# Mutating a minibinder against a Thermoactinomyces protein

The target is a TNase-like domain-containing protein from Thermoactinomyces.

Target sequence: MPPVNKRIPIEVVRVIDGDTLKIKRNQKLERVRLLYIDAPELNSANLLEHFKALEARKYIVSLIHRGRSVTIEQGAFKRDHYGRILAHVYVDDMHLQPLLLKRGLARCVIPNRARKLKSERKYLKEFRRLEIMAQKAGRGIWEYEQNNGTILSQVKSIQS

Starting binder: MKIKLSKKTKKEVQELAEKLAAENPDLEPLPKSAKVIIKEVEKDPANAQLVLLPINRQRKLDPELYKALAKLMAIVIKAIENGDFDDD

A model of the two together, with the target as the first chain:
């Protein structure tokens, strides 16, 4: 049975945030949601989350800004409730989700229905492994979220 | 101690953020950053020091964002130093 996950070239119009791209496909504007990861929310009113979101967005912008080829690979679930294309994203041959996870620029989000799919198991195992490595190294999100109270306490003690 | 930056200050910060974002697409989120900064400072003007931490971190990570944020923050800091607050 041929694989259902064919890579399709896309034109990236804008990087919205660390897990969402605005693309042009067949002269139509669409959004791509990066499968199985969750980046910090750019619209968050929380100061540290907002800046973590800026870092994730900047990383993706820097990769795509070099005029590299961008392709998507949809999984078993094609679109979400908002009509966004659910996909793995590749910049040339670089799988974007792992790059974000290992740098702590996103966290792994695995829905129950994906865990039951044999075709997704390989990705999910690797994504969790990379997330754990980023946690242990204190990268990105894991620096701020684990040390959030410590950083704030240090600043507050200087202010007093 | 909660404060409210003047409407003029908030307008000046927001308009500068929108101008800079229009000039450089990589700064598209800057107006959102302006709102987050203003809200954080309005909780307590001493939080300006807390805001400077992630801003200063951008000096190496994203120098264009750092320059833009520094311009916004300069307006906010001057307003705090001058006591340019609205009563509410």
């Amino acid at each position: 049975m041929p694989p259902v996950n064919k890579r399709i070239p896309i034109e990236v119009v804008r990087v919205i945030d660390g897990d969402t791209l605005k693309i042009k496909r067949n002269q139509k504007l669409e959004r791509v949601r990066l499968l199985y990861i969750d980046a910090p929310e750019l619209n968050s009113a929380n100061l540290l989350e907002h800046f973590k979101a800026l870092e994730a967005r900047k990383y993706i912008v820097s990769l795509i800004h070099r005029g590299r080829s961008v392709t998507i690979e949809q999984g078993a679930f094609k679109r979400d409730h908002y009509g966004r294309i659910l996909a793995h994203v590749y910049v040339d041959d670089m799988h974007l989700q792992p790059l974000l996870l290992k740098r702590g620029l996103a966290r792994c989000v695995i829905p129950n229905r994906a865990r039951k799919l044999k075709s997704e198991r390989k990705y999910l195992k690797e994504f969790r492994r990379l997330e754990i490595m980023a946690q242990k190294a204190g990268r990105g999100i894991w620096e701020y979220e684990q040390n959030n109270g410590t950083i704030l306490s240090q600043v507050k003690s200087i202010q007093s | 101690m909660k404060i409210k930056l003047s409407k003029k200050t908030k307008k000046e910060v927001q308009e500068l953020a929108e101008k800079l974002a229009a000039e450089n697409p990589d700064l598209e989120p800057l107006p959102k950053s302006a709102k987050v900064i203003i809200k954080e400072v309005e909780k307590d003007p001493a939080n300006a020091q807390l805001v400077l931490l992630p801003i200063n971190r951008q000096r190496k990570l994203d120098p264009e964002l750092y320059k833009a944020l520094a311009k916004l923050m300069a307006i906010v800091i001057k307003a705090i130093e001058n006591g340019d607050f609205d009563d509410d």

All structures and binding effects here are computed rather than measured, so they may be mistaken.

1. What does p.Pro25Glu/p.Lys32Gln do in the binder's second helix? Pro25 grazes target Arg57, while Lys32 rests against target Leu42 and Asn43, hydrogen-bonding to the latter. Prediction: The variant is expected to be a stronger binder and becomes the incumbent. Gln32 hydrogen-bonds to the target backbone at Asn43 and Ser44 and lies against His50, while Glu25 brushes target Arg14 and Arg57. A neutral amide may suit that loop, and an acid those arginines, but neither mutation is tested alone.

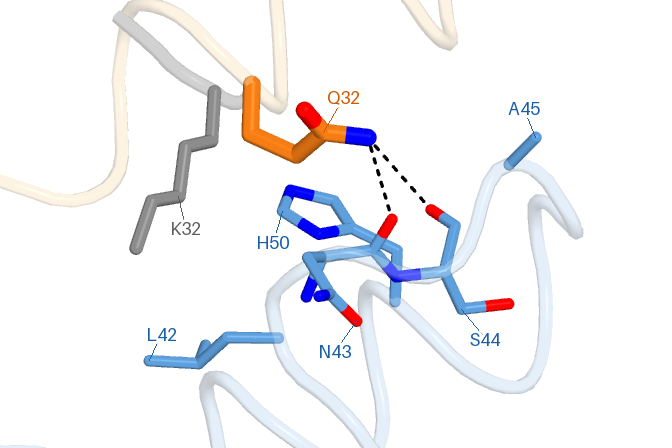
The binder's p.Lys32Gln, old side chain in gray and new in orange, with target Leu42, Asn43, Ser44, Ala45 and His50 in blue. These views use one predicted model apiece and draw its polar contacts as dashes; some don't hold up in repeat predictions, and the text doesn't count them.

2. How does p.Ser33His/p.Leu50Ile fare? Binder Ser33 hydrogen-bonds to target His50, and binder Leu50, in the third helix, packs against target Leu152 and Val155. Prediction: It comes out far behind. No reliable binding pose emerges, so contacts cannot explain why, though histidine may be too bulky for the serine's place.

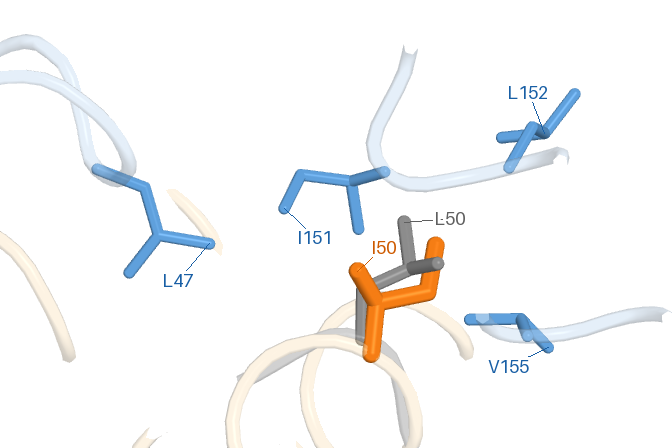
p.Leu50Ile overlaid on the earlier pose, with target Leu47, Ile151, Leu152 and Val155.

3. What about p.Gln58Met/p.Asp62Gly/p.Ala68Gly? Binder Gln58, in the third helix, skims target Phe51 and Glu55. The binder's loop residue Asp62 forms a salt bridge with target Lys58, and its Ala68 has no lasting contact. Prediction: The trio is predicted to be beneficial and is carried forward. Met58 packs against target Leu54 and Glu55, plausibly a better use of this partly greasy surface. Gly62 gives up the salt bridge, but binder Asp26 takes over with target Lys58, and binder Leu61 settles against target Lys58 and Tyr59.

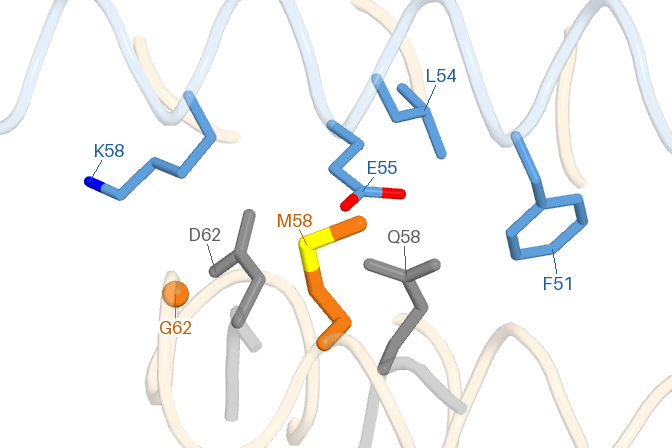
p.Gln58Met/p.Asp62Gly beside target Phe51, Leu54, Glu55 and Lys58.

4. What follows from p.Gly62Glu/p.Leu69Phe? Binder Gly62 only grazes target Lys58, and binder Leu69, in the fourth helix, leans on target Phe51. Prediction: The pair is predicted to destabilize the complex severely. No dependable pose is found. The starting design accommodates an acid at 62, so crowding by the larger ring at 69 is a reasonable guess.

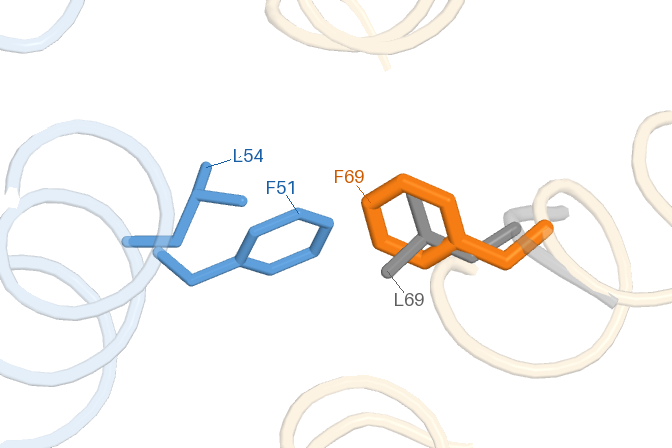
p.Leu69Phe with target Phe51 and Leu54.

5. What happens with p.Pro31Val/p.Pro54Gln? Binder Pro31 makes no steady contact, while binder Pro54, in the third helix, sits against target Phe51. Prediction: This variant comes out ahead and is the new incumbent. Gln54 reaches across target Leu47, Leu48 and Phe51 and hydrogen-bonds to Tyr144, so its length and polar tip probably help. Val31 stays off the target, though replacing either proline could also steady a helix.

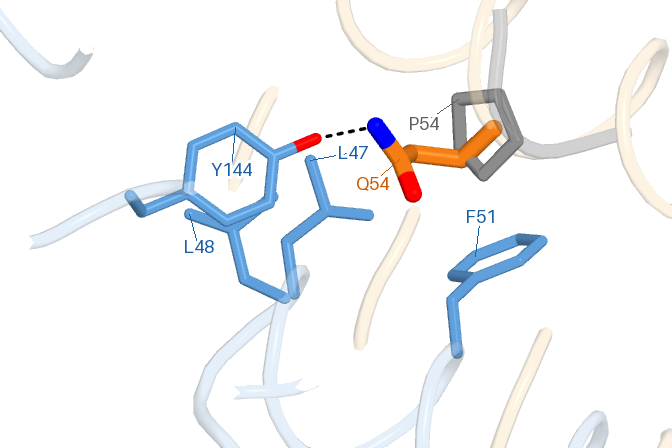
p.Pro54Gln among target Leu47, Leu48, Phe51 and Tyr144.

6. Where does p.Arg57Phe/p.Met58Ser lead? Binder Arg57 pairs with target Glu143 and hydrogen-bonds to Tyr144, despite the like charge of nearby Lys52. Binder Met58 now covers target Phe51, Leu54, Glu55 and Lys58. Prediction: A weaker binder is expected, and the incumbent stays. The pose shifts, leaving Phe57 just brushing target Tyr144 and Ser58 just brushing target Phe51. The lost polar bonds and the lost packing could both matter.

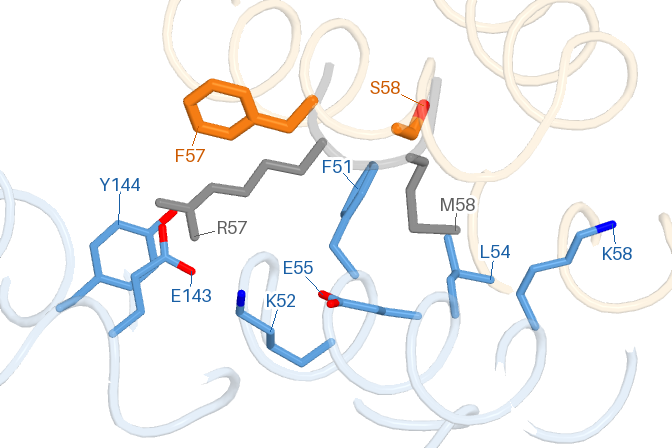
p.Arg57Phe/p.Met58Ser with target Phe51, Lys52, Leu54, Glu55, Lys58, Glu143 and Tyr144.

7. How does the complex respond to p.Asp26Leu/p.Glu28Asp? In the binder's second helix, Asp26 forms salt bridges with target Arg57 and Lys58, and Glu28 with target Arg14. Prediction: The change is predicted to be strongly deleterious. In an altered pose, Leu26 touches target Val61 and makes a backbone hydrogen bond with target Arg57, but cannot pair charges. Asp28 loses steady contact, perhaps because it is too short to reach target Arg14.

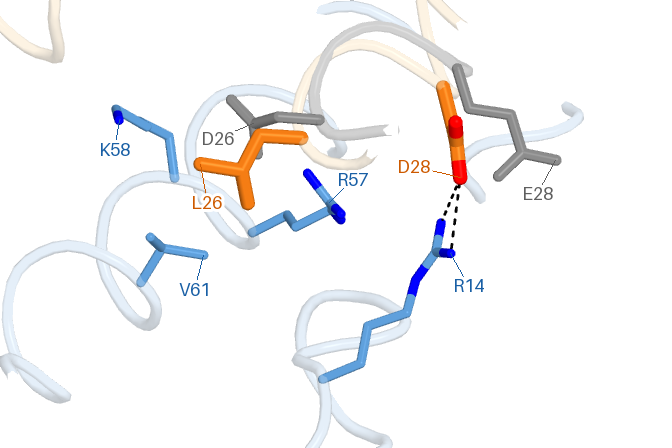
p.Asp26Leu/p.Glu28Asp with target Arg14, Arg57, Lys58 and Val61.

8. And p.Glu25Lys/p.Asp26Tyr? Binder Glu25 now forms a salt bridge with target Arg14, while binder Asp26 pairs with target Arg57 and Lys58. Prediction: The variant falls far behind the incumbent. It has no trustworthy pose to inspect, but removing acids and adding a positive charge probably suits this basic patch poorly.

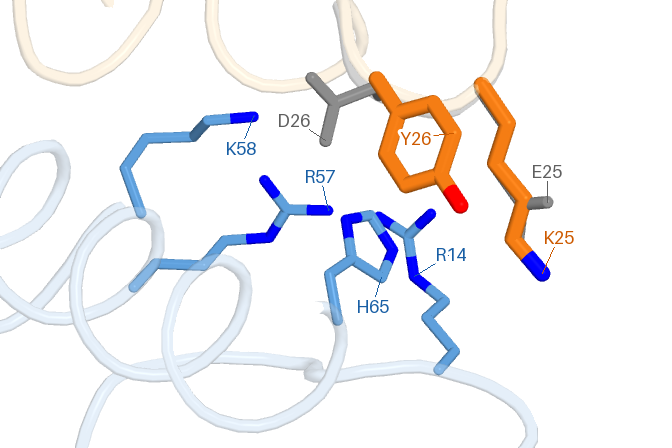
p.Glu25Lys/p.Asp26Tyr overlaid on the earlier pose, with target Arg14, Arg57, Lys58 and His65.

9. What comes of p.Glu25Lys/p.Gln54Gly/p.Phe85Met? Binder Glu25 pairs with target Arg14, binder Gln54 spans target Leu47, Leu48, Phe51 and Tyr144, and the binder's loop residue Phe85 has no stable contact. Prediction: These mutations are predicted to destabilize the complex. Lys25 has only a backbone hydrogen bond with target Arg14, Gly54 scarcely meets target Phe51, and Met85 stays clear. Since Lys25 is compatible with a pose here, Tyr26 likely contributes to the previous variant's larger drop.

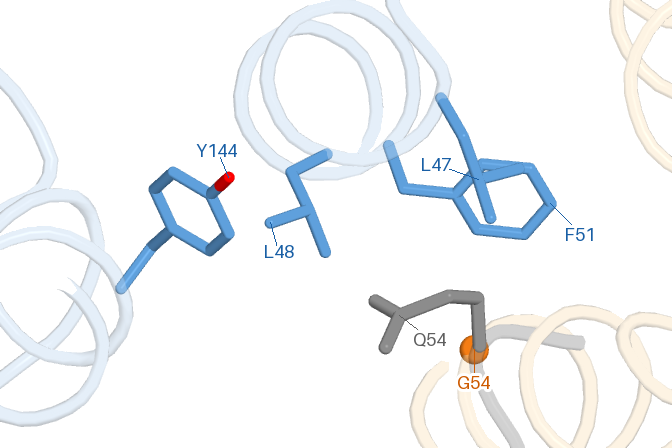
p.Gln54Gly with target Leu47, Leu48, Phe51 and Tyr144.

10. What is the effect of p.Glu40His/p.Asn47Phe/p.Ile55Val? Binder Glu40, in the second helix, lies against target Leu47. In the binder's third helix, Asn47 grazes target Val155 and Ile55 packs against target Phe51. Prediction: Expect a much weaker binder. His40 touches target Asn46 and Leu47, Val55 keeps target Phe51, and Phe47 finds no partner. The binder shifts, and its Met58 and Leu61 lose target Lys58. The contacts do not single out a cause.

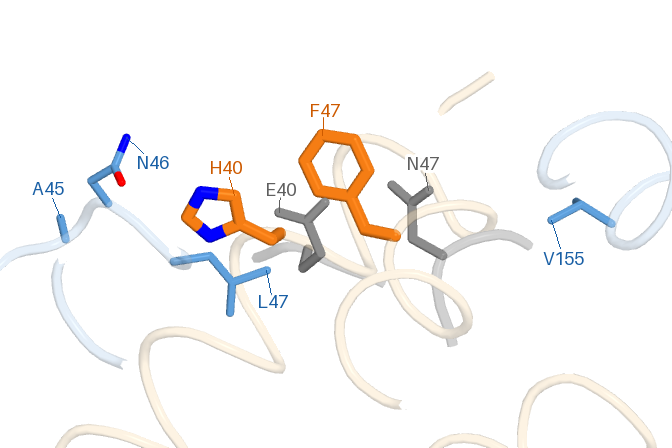
p.Glu40His/p.Asn47Phe with target Ala45, Asn46, Leu47 and Val155.

11. How about p.Leu69Gly/p.Ile80Asn, in the binder's fourth helix? Leu69 contacts target Phe51, and Ile80 contacts target Ile158. Prediction: The pair lands well behind. Neither replacement holds on to the target, and the pose moves. Lost hydrophobic packing is a likely reason, and glycine may also loosen the helix.

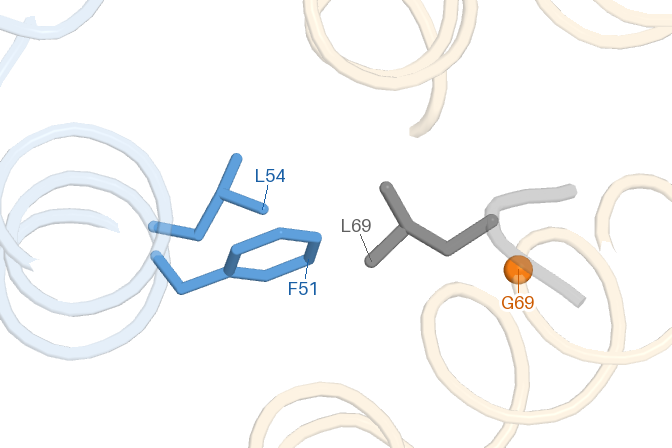
p.Leu69Gly with target Phe51 and Leu54.

12. What does p.Asn47His/p.Gln49Met/p.Ile80Ser bring? Binder Asn47 brushes target Val155, binder Gln49 packs against it, and binder Ile80 meets target Ile158. Prediction: The combination is predicted to be highly deleterious. None of the new residues keeps a steady contact, and the displaced binder loses the salt bridges of its Glu25 and Asp26. Contacts near the target's C-terminus may help orient the whole binder.

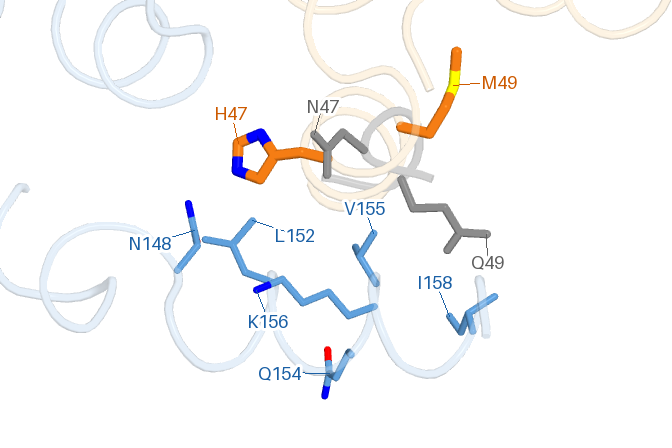
p.Asn47His/p.Gln49Met with target Asn148, Leu152, Gln154, Val155, Lys156 and Ile158.

13. What results from p.Ala48Gly/p.Leu65Phe? Binder Ala48, in the third helix, lightly touches target Ile158. Binder Leu65, in the fourth, rests on target Leu54 and Lys58. Prediction: The variant is expected to be a weaker binder. Phe65 keeps the same partners and Gly48 loses touch, while binder Met58 loses target Lys58 and binder Leu61 loses target Tyr59. The ring may nudge its neighbors, or glycine may soften the helix.

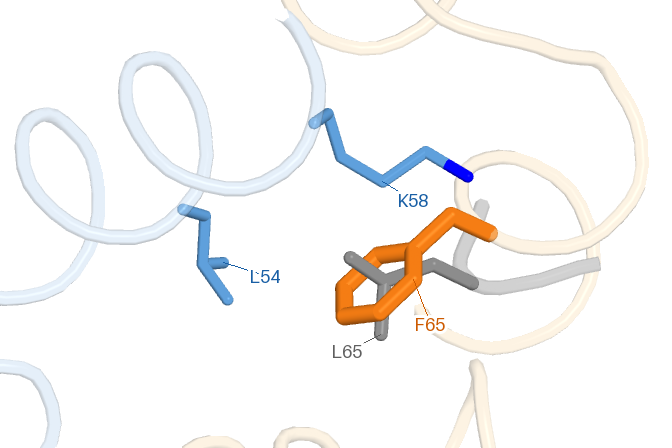
p.Leu65Phe with target Leu54 and Lys58.

14. How does p.Met58Asp/p.Phe85Tyr compare? Binder Met58 lies across target Phe51, Leu54, Glu55 and Lys58, while binder Phe85 has no regular partner. Prediction: It comes out behind. The pose changes, and neither new residue makes lasting contact. A short acid seems a poor match for hydrophobic surface beside target Glu55.

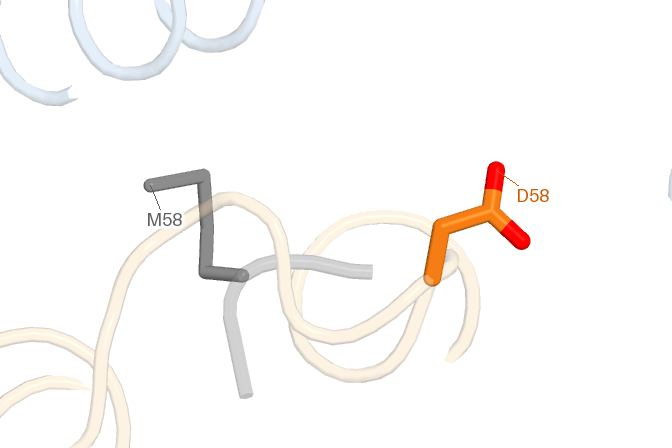
p.Met58Asp with the old binder overlaid on the new pose, where no target residue is close enough to draw.

15. What does p.Asp26Tyr/p.Leu69Asp do? Binder Asp26 bridges target Arg57 and Lys58, and binder Leu69 packs against target Phe51. Prediction: It is predicted to destabilize the complex greatly. No credible pose forms. Removing an acid from a basic patch and placing one beside an aromatic ring could each be costly.

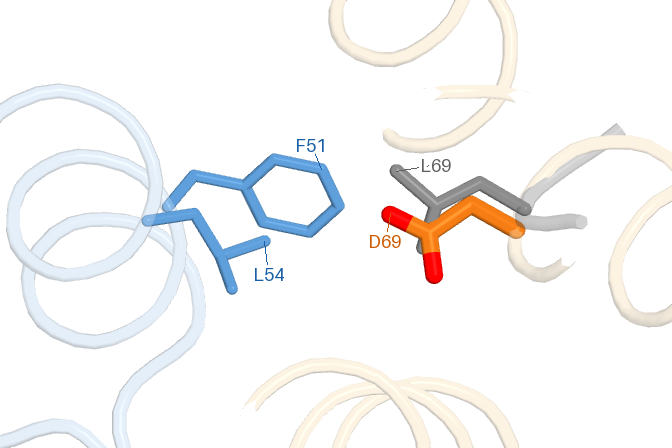
p.Asp26Tyr's partner mutation p.Leu69Asp overlaid on the earlier pose, with target Phe51 and Leu54.

The best design is variant 5, which carries p.Pro25Glu/p.Pro31Val/p.Lys32Gln/p.Pro54Gln/p.Gln58Met/p.Asp62Gly/p.Ala68Gly. It has a confidently modelled interface and is expected to be a much stronger binder than the starting design.

Final binder: MKIKLSKKTKKEVQELAEKLAAENEDLEPLVQSAKVIIKEVEKDPANAQLVLLQINRMRKLGPELYKGLAKLMAIVIKAIENGDFDDD

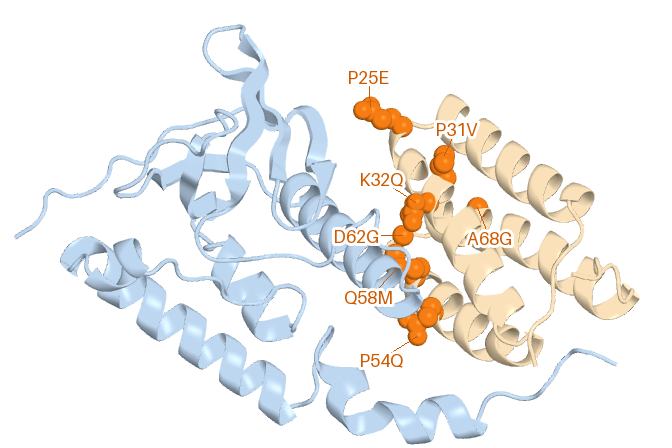
The final complex, target in pale blue and binder in pale orange, with side chains that differ from the start as orange spheres.

What does this target want? Every variant combines mutations, so preferences at single positions are inferences. The predictions favor acids at binder positions 25, 26 and 28, facing target Arg14, Arg57 and Lys58. Around target Phe51 and Leu54, they favor nonaromatic hydrophobic side chains on the binder: Ile55, Met58, Leu61, Leu65 and Leu69. Binder Ile80 offers similar packing to target Ile158.

Polar residues complete the modelled interface: binder Gln32 at the backbone of target Asn43 and Ser44, binder Ser33 at target His50, binder Gln54 at target Tyr144, and binder Arg57 at target Glu143 and Tyr144.

In the binder, the predictions argue against lysine at 25, leucine or tyrosine at 26, rings at 47, glycine at 54, and short polar residues at 58 or 80. Leu69 is also best kept, since every variant that makes it larger, smaller or charged comes out far behind.